Engineer: The target is small ribosomal subunit protein bS6 from a Zixibacteria organism: MRKYESTYILDPSLEANTIEERITKFNSTIISNGGNIIKLDRWGVRNLAYPIAGKSQGFYVLTLFEGKKETLVELERAYRLDEQVLRHLTIVLEKKQLKVLEKARESAPQA

The starting binder is this nanobody: DVQLQASGGGSVQAGGSLRLSCVASQNITTILTLGWYRQVPGSQRERVALIFEDKTYYAGSVEGRFTISRDNAKNSIYLQMNNLKPEDSAVYYCRAINGDSYWGQGTQVTVSS

This is the structural model for those sequences.
């Protein structure tokens, strides 16, 4: 099991229900292929650094998960097959990146 | 750190039911990933059921027979196990993921034919 940080960008014109259906699909892909989701951030509509398919904005989603190589392969396949995904990038988290994430988790509000 | 205390295991005949409970040492409302795993001697732990947010996921071998649930007010996770089979015999562990993984101590389930 390795930890991954995955960012993907959806068409910003999608309705909220459609965005949630995509998020659910990708989460289910992770989980059904041996992964577990650690954190999910819906960043919302943001400017793109450069236009993609004529669009200057996208809906950003960041997912922190643990998984096997198969988990990553199937997730990236699911991104490539979905025409509403404008861009995606998944990186493996190394020991020092995990230490930074642990510190952020420790500073989260207690309640 | 989240400390988890599992209970509710026991011996039953095939076709019977058991309900496992797992009590957390702190509020679980903000924990996004909770699960039940099982292990037979000589094998690795296998995931049986998982809750992520409001969605549930099951291993194919238990789907339709087992139900995972959470009660945030009681800081508890449950596994309702129906129509039990001898191959369901294992030590069952609850798990919470909150950056790191936290595990319960396990509770034995034994199903006789």
């Amino acid at each position: 099991m390795r930890k991954y940080e995955s960012t993907y960008i959806l068409d910003p014109s999608l309705e909220a229900n459609t965005i949630e259906e995509r998020i659910t699909k990708f989460n289910s892909t992770i989980i059904s292929n041996g992964g577990n989701i650690i954190k999910l951030d819906r960043w919302g509509v943001r400017n793109l650094a450069y236009p993609i398919a004529g669009k200057s904005q996208g809906f950003y989603v960041l997912t922190l998960f643990e998984g096997k190589k198969e988990t990553l392969v199937e997730l990236e396949r699911a991104y490539r097959l979905d025409e509403q995904v404008l861009r995606h990038l998944t990186i493996v988290l190394e020991k020092k990146q995990l230490k930074v994430l642990e510190k952020a988790r420790e500073s989260a509000p207690q309640a | 750190d989240v400390q988890l205390q599992a209970s509710g295991g026991g011996s039953v005949q095939a076709g019977g039911s058991l309900r496992l409970s797992c009590v957390a040492s702190q509020n679980i409302t903000t924990i996004l990933t909770l699960g039940w795993y099982r292990q037979v001697p000589g094998s690795q732990r296998e995931r049986v059921a998982l809750i992520f947010e409001d969605k549930t996921y099951y291993a194919g071998s238990v789907e339709g027979r087992f139900t995972i649930s959470r009660d945030n007010a009681k800081n508890s996770i449950y596994l309702q196990m129906n129509n039990l089979k001898p191959e369901d015999s294992a030590v069952y562990y609850c798990r919470a993921i909150n950056g790191d993984s936290y595990w319960g101590q396990g509770t034995q389930v034994t199903v006789s034919s």

Numbering runs sequentially along each chain, with no antibody scheme. Where does the nanobody sit?

Analyst: Across a target helix bearing Thr24, Ser28 and Ile31, and the neighbouring strand from Asn36 to Arg42. The binder's CDR2 spans helix and strand, CDR1 and CDR3 also reach the strand, and framework Arg47 hydrogen-bonds to the backbone at the helix's end. All structures and binding changes here are computed, not measured in a lab. Each mutant is compared with its parent, the best design so far.

Engineer: I'm thinking about Asp100→Phe in the binder's CDR3. The aspartate forms a salt bridge with target Arg105 but lies near the like-charged Glu102. Worth it?

Analyst: Probably not; binding is predicted to fall. The mutant has no reliable placement on the target. Losing the salt bridge may cost more than relieving the repulsion gains.

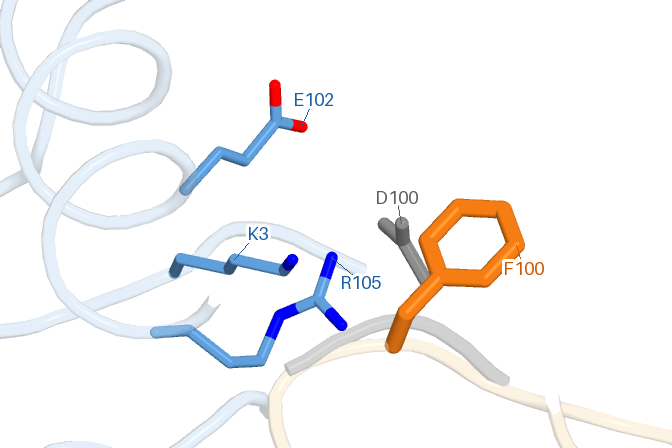
Asp100→Phe overlaid on the parent's pose, with the old side chain gray, the new one orange, and target Lys3, Glu102 and Arg105 blue. Each close-up shows one of several predicted models, with close polar atoms joined by dashes; a bond that most other predictions lack is treated as absent in the text.

Engineer: Tyr57, in CDR2, hydrogen-bonds to target Ser28 and rests against both it and Ile31. Which way does affinity move with Tyr57→Gln?

Analyst: Downward, in the prediction, and the docking becomes uncertain. Glutamine can hydrogen-bond, but it presumably misses the ring's broad contact with the helix.

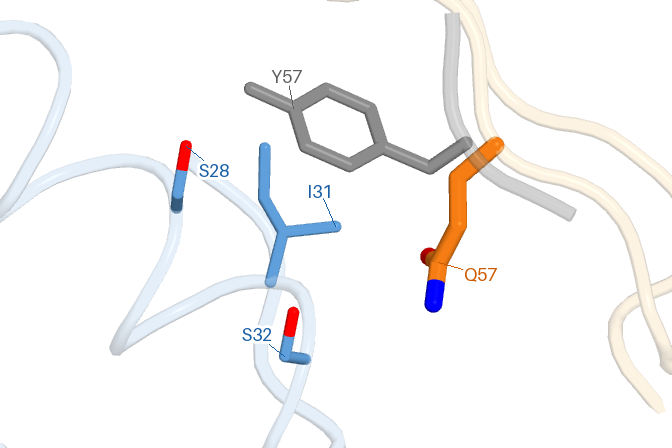
Tyr57→Gln with target Ser28, Ile31 and Ser32.

Engineer: Does Tyr57→Ser, leaving a small hydroxyl side chain facing target Ser28 and Ile31, make a better or worse binder?

Analyst: A worse one is predicted, with no dependable pose. Serine's hydroxyl is probably too close to its own backbone to reach as tyrosine's does.

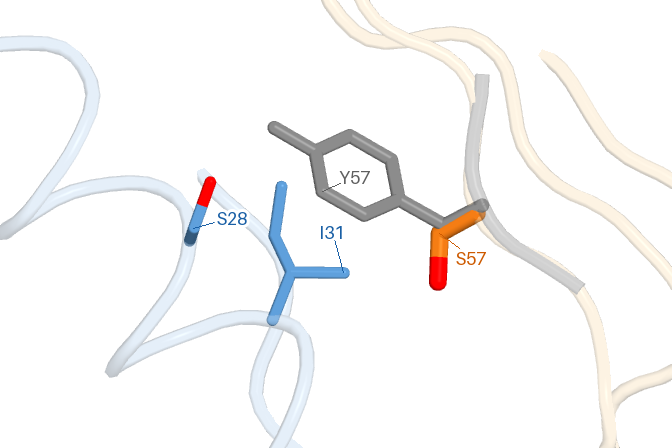
Tyr57→Ser overlaid on the parent's pose, with target Ser28 and Ile31.

Engineer: Glu53, also in CDR2, makes a salt bridge with target Arg42. Is Glu53→Phe worthwhile?

Analyst: Probably not; the expected binding is weaker, and the model cannot settle on an arrangement. A bulky, uncharged ring may suit this spot beside arginine less well than an acid.

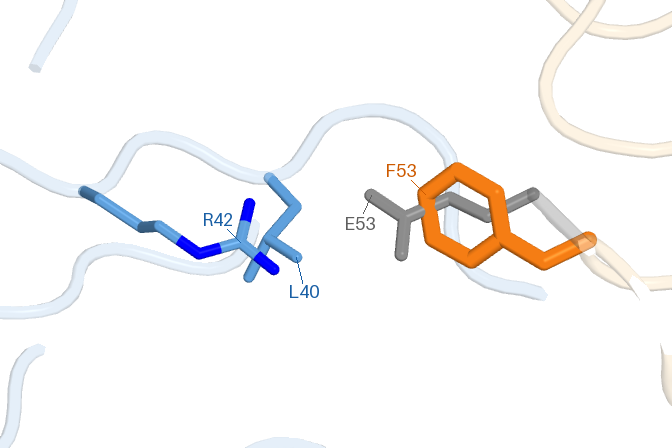
Glu53→Phe with target Leu40 and Arg42.

Engineer: Where does affinity go with Tyr57→Asn, putting an amide where the ring meets target Ser28 and Ile31?

Analyst: The computed affinity drops, and the binder's position is unclear. Asparagine is short and polar, so it likely covers little of Ile31.

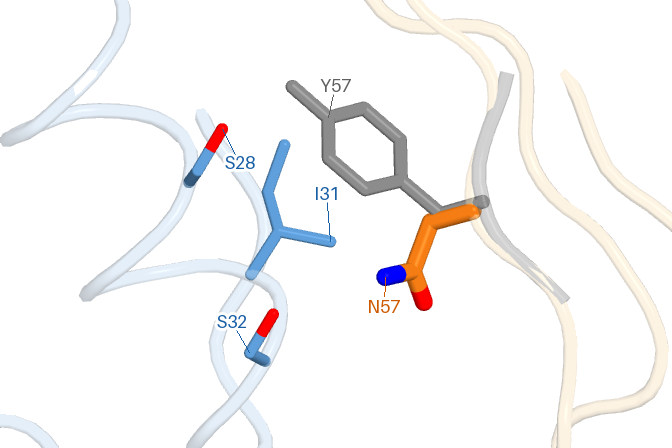
Tyr57→Asn overlaid on the parent's pose, with target Ser28, Ile31 and Ser32.

Engineer: Is the binder better or worse with Tyr57→Arg, a long side chain at that same Ser28 and Ile31 contact?

Analyst: Worse, by prediction, with no trustworthy binding mode. Arginine has reach, but a flexible, charged chain seems a poor stand-in for a rigid ring on this uncharged patch.

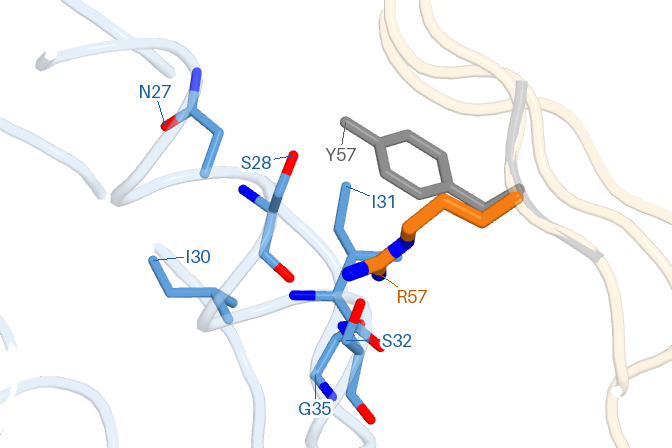
Tyr57→Arg with target Asn27, Ser28, Ile30, Ile31, Ser32 and Gly35.

Engineer: What about Glu53→Tyr, replacing the partner of target Arg42 with a ring and a hydroxyl? Worth making?

Analyst: Probably not; a loss of binding is predicted, and the pose is in doubt. As with phenylalanine, the cause could be added bulk, lost charge or both.

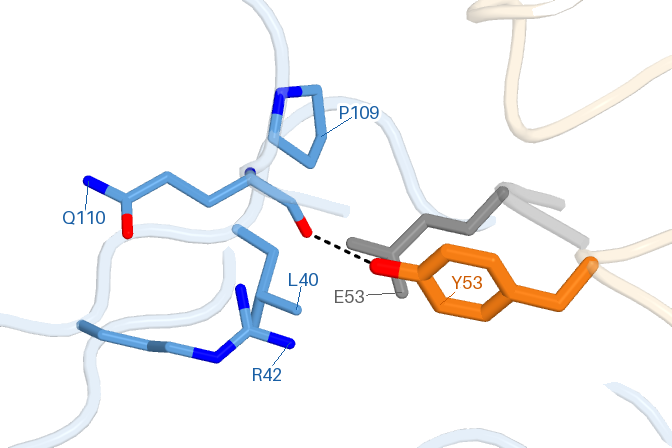
Glu53→Tyr with target Leu40, Arg42, Pro109 and Gln110.

Engineer: The binder's Tyr102, in CDR3, has no consistent contact with the target. How does affinity respond to Tyr102→Gln?

Analyst: It is predicted to decline, and no convincing complex emerges. The contacts don't explain this. The tyrosine might support the shape of CDR3.

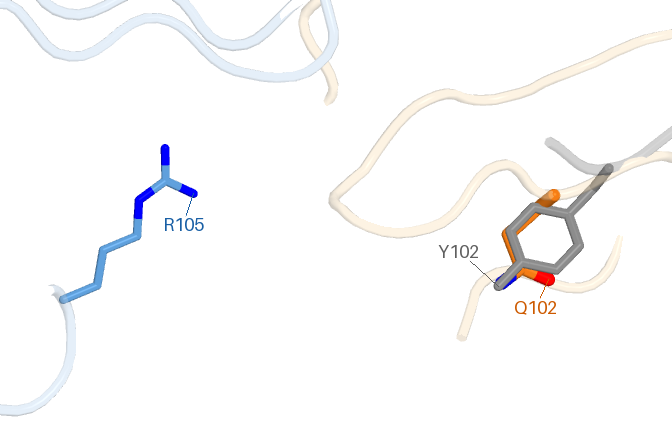
Tyr102→Gln with target Arg105.

Engineer: The binder's own Asn27, in CDR1, also lacks a lasting target contact. Does Asn27→His make it better or worse?

Analyst: Neither; modelled binding stays comparable. Histidine finds no regular partner either, which suggests the position lies outside the working interface. The parent keeps asparagine.

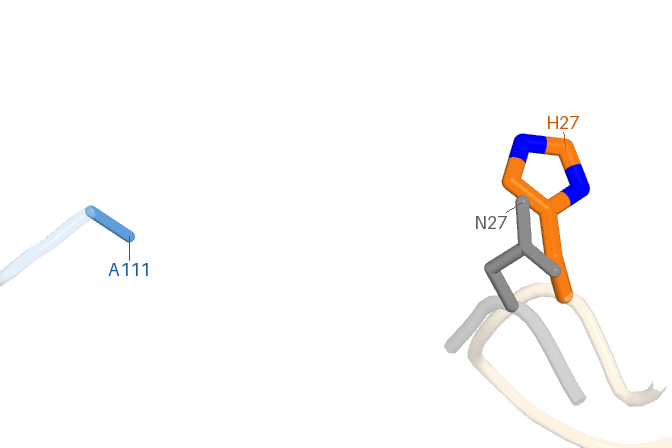
Binder Asn27→His with target Ala111.

Engineer: I'm considering Phe52→Tyr in CDR2. The phenylalanine lies against target Ile31, Ile37 and Leu40. Worth it?

Analyst: Probably, yes. A gain in binding is predicted. Tyrosine keeps Ile31 and Ile37, gives up Leu40 and adds contact with the target's Asn27. Its hydroxyl may suit that polar rim of the hydrophobic patch, though no hydrogen bond appears. This mutant becomes the parent.

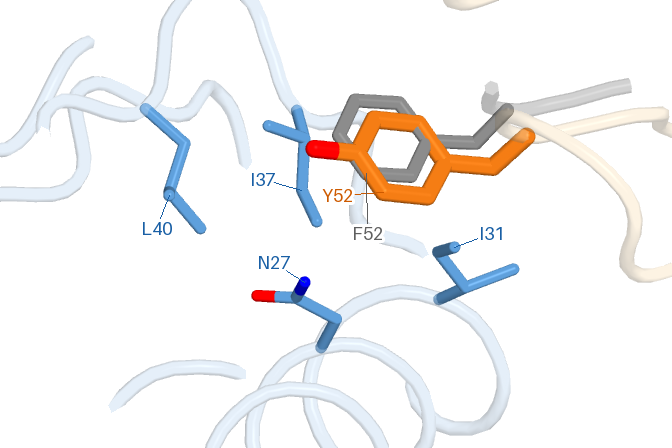
Phe52→Tyr with target Asn27, Ile31, Ile37 and Leu40.

Engineer: On that parent, which way does affinity go with Tyr57→Val, a purely hydrophobic replacement at target Ser28 and Ile31?

Analyst: Down, according to the model, and the placement is unreliable. Valine cannot hydrogen-bond to Ser28 through its side chain and is probably too short to cover what the ring does.

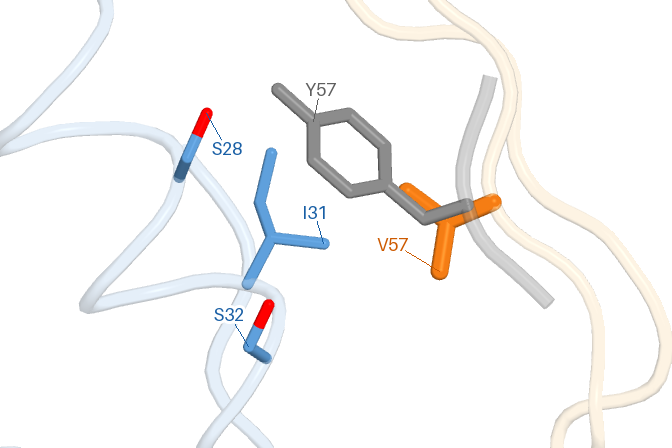
Tyr57→Val with target Ser28, Ile31 and Ser32.

Engineer: Leu50, in CDR2, nestles against target Ile31. Is Leu50→Ile a better or worse binder?

Analyst: Neither; the predictions are similar. Isoleucine still touches Ile31, so the branching seems to matter little at this size. Leucine stays.

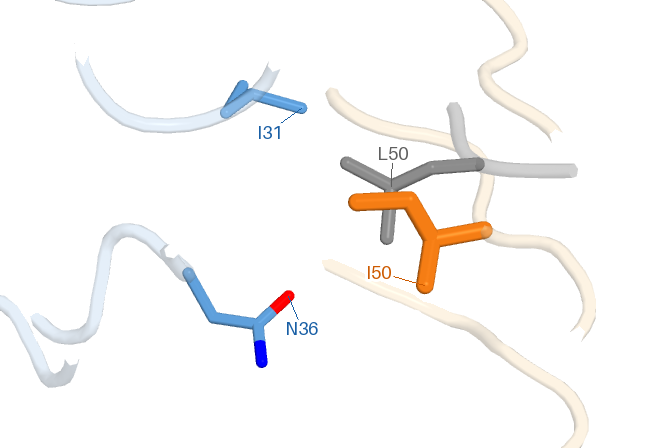
Leu50→Ile with target Ile31 and Asn36.

Engineer: Is Leu50→Arg worth trying at that same contact with target Ile31?

Analyst: Probably not; predicted binding falls sharply, and no clear pose remains. The likely problem is forcing a long, charged side chain into a hydrophobic contact, near the binder's already positive Arg47.

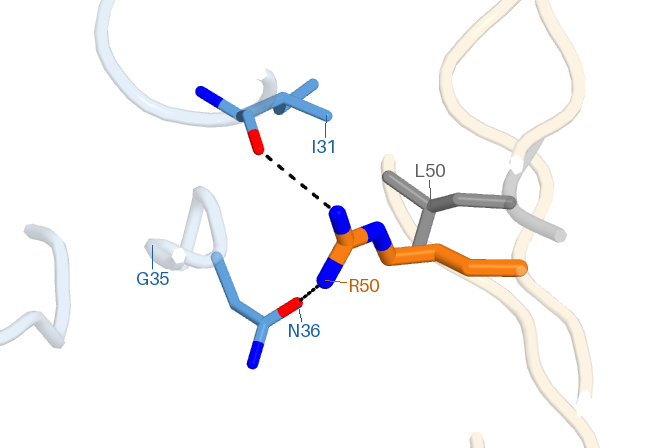
Leu50→Arg with target Ile31, Gly35 and Asn36.

Engineer: Thr33, in CDR1, hydrogen-bonds to the backbone of target Ile37. Which direction does affinity take with Thr33→Asn?

Analyst: Upward, by a large predicted margin. Asparagine keeps that bond and adds one to target Asn36. Its amide can both donate and accept, which plausibly secures the strand better. There are losses too: binder Arg47 and Ile97 let go of Asn36, and Tyr52 leaves target Asn27. The substitution is carried forward alongside Tyr52.

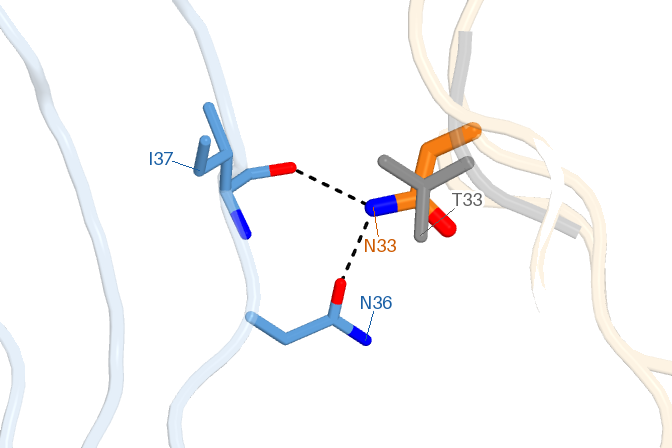
Thr33→Asn with target Asn36 and Ile37.

Engineer: Does Glu53→Asp, shortening the acid that pairs with target Arg42, give a better or worse binder?

Analyst: Neither; expected binding is about level, although aspartate only grazes Arg42. A full salt bridge therefore seems dispensable in this parent. The aromatics may have suffered from their bulk or lack of charge instead. Glutamate stays.

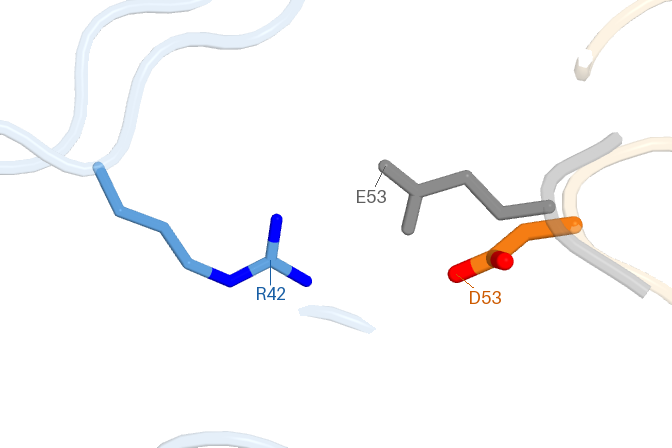
Glu53→Asp with target Arg42.

Engineer: Would Tyr57→Glu pay off, offering an acid where tyrosine bonds to target Ser28 and covers Ile31?

Analyst: Probably not; a steep loss of binding is predicted. Glutamate still touches Ile31, but both the bond and the packing with Ser28 disappear. Placing a charge against a hydrophobic side chain likely adds to the cost.

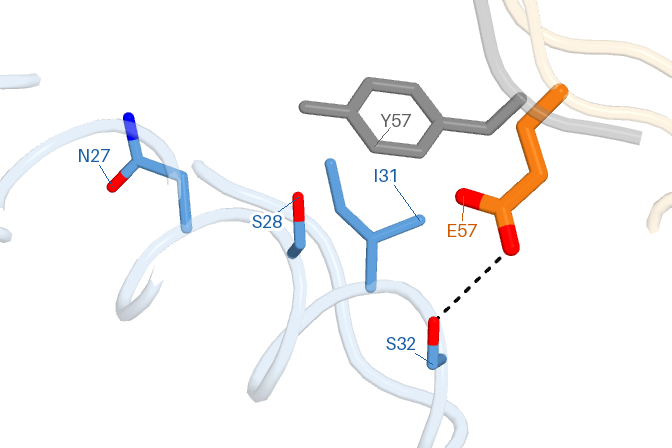
Tyr57→Glu with target Asn27, Ser28, Ile31 and Ser32.

Engineer: Gly99, in CDR3, only brushes target Ile38 in this parent. What does Gly99→Gln do to affinity?

Analyst: It lowers the computed affinity. Glutamine makes just glancing contact with Ile38 and Lys39. The loop may need glycine's backbone freedom, though the contacts don't establish that.

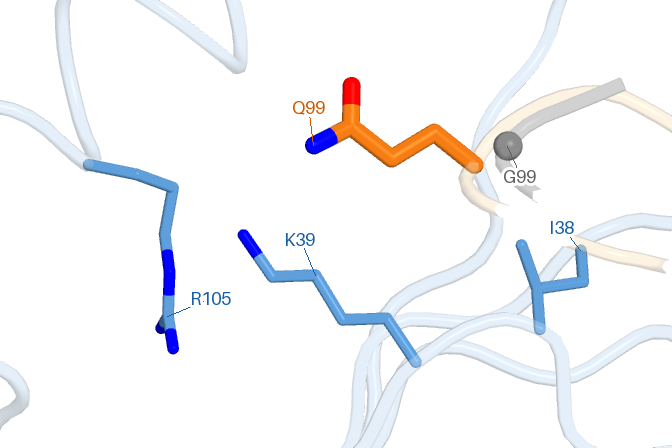
Gly99→Gln with target Ile38, Lys39 and Arg105.

Engineer: Tyr52 now rests on target Ile37 alone. Does Tyr52→Leu make the binder better or worse?

Analyst: Better, the prediction says. Leucine keeps Ile37 and regains target Asn27. Elsewhere, binder Leu32 gains contact with Lys39 and Leu40, and Gly99 forms a backbone-to-backbone hydrogen bond with Ile38. The smaller side chain may let the loops settle closer to the strand. This substitution is kept.

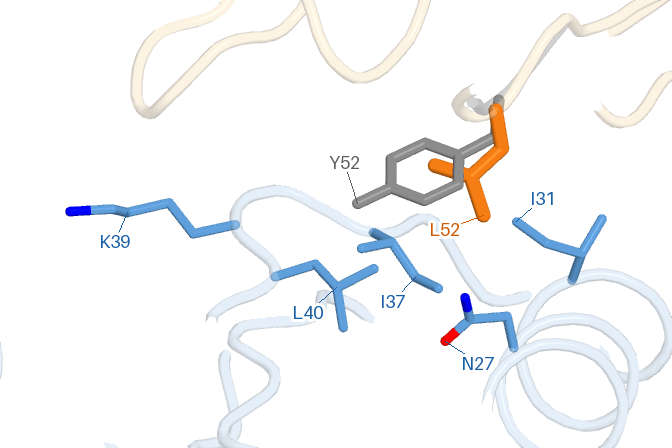
Tyr52→Leu with target Asn27, Ile31, Ile37, Lys39 and Leu40.

Engineer: Which design comes out best overall?

Analyst: That mutant, which differs from the start by Thr33→Asn and Phe52→Leu, the latter by way of tyrosine. It is predicted to bind far better than the starting design, with a confidently modelled interface. Its sequence is: DVQLQASGGGSVQAGGSLRLSCVASQNITTILNLGWYRQVPGSQRERVALILEDKTYYAGSVEGRFTISRDNAKNSIYLQMNNLKPEDSAVYYCRAINGDSYWGQGTQVTVSS

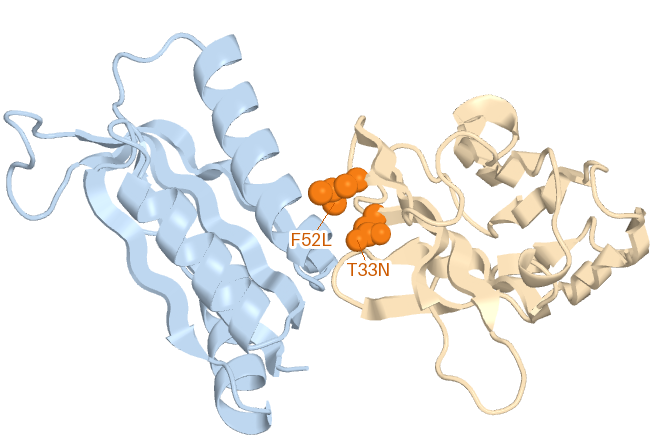
The final complex, with the target pale blue, the binder pale orange and the side chains that differ from the start as orange spheres.

Engineer: So what does this target want from a binder?

Analyst: The predictions favor hydrophobic cover over target Ile31 and Ile37, combined with hydrogen bonds along the strand. On the helix, that means tyrosine at binder position 57, whose ring and hydroxyl together serve Ser28 and Ile31, and leucine or isoleucine at 50. Binder Arg47 holds the backbone of Ile31 and Gly35, while Lys55 lies against Thr24, though neither is varied here.

On the strand, they favor asparagine at binder position 33, bonding to target Asn36 and the Ile37 backbone. Position 52 needs to pack against Ile37, and with Asn33 present, leucine is preferred to tyrosine. Binder Leu32, Tyr37 and Ile97 add further strand contacts, and glycine at 99 bonds to the Ile38 backbone. Either acid serves at 53, near target Arg42.

They disfavor aromatics at binder position 53, arginine at 50, and every replacement tried at 57, whether polar, charged or aliphatic. They also argue for leaving Gly99, Asp100 and Tyr102 alone, since a CDR3 residue can matter even with little direct contact.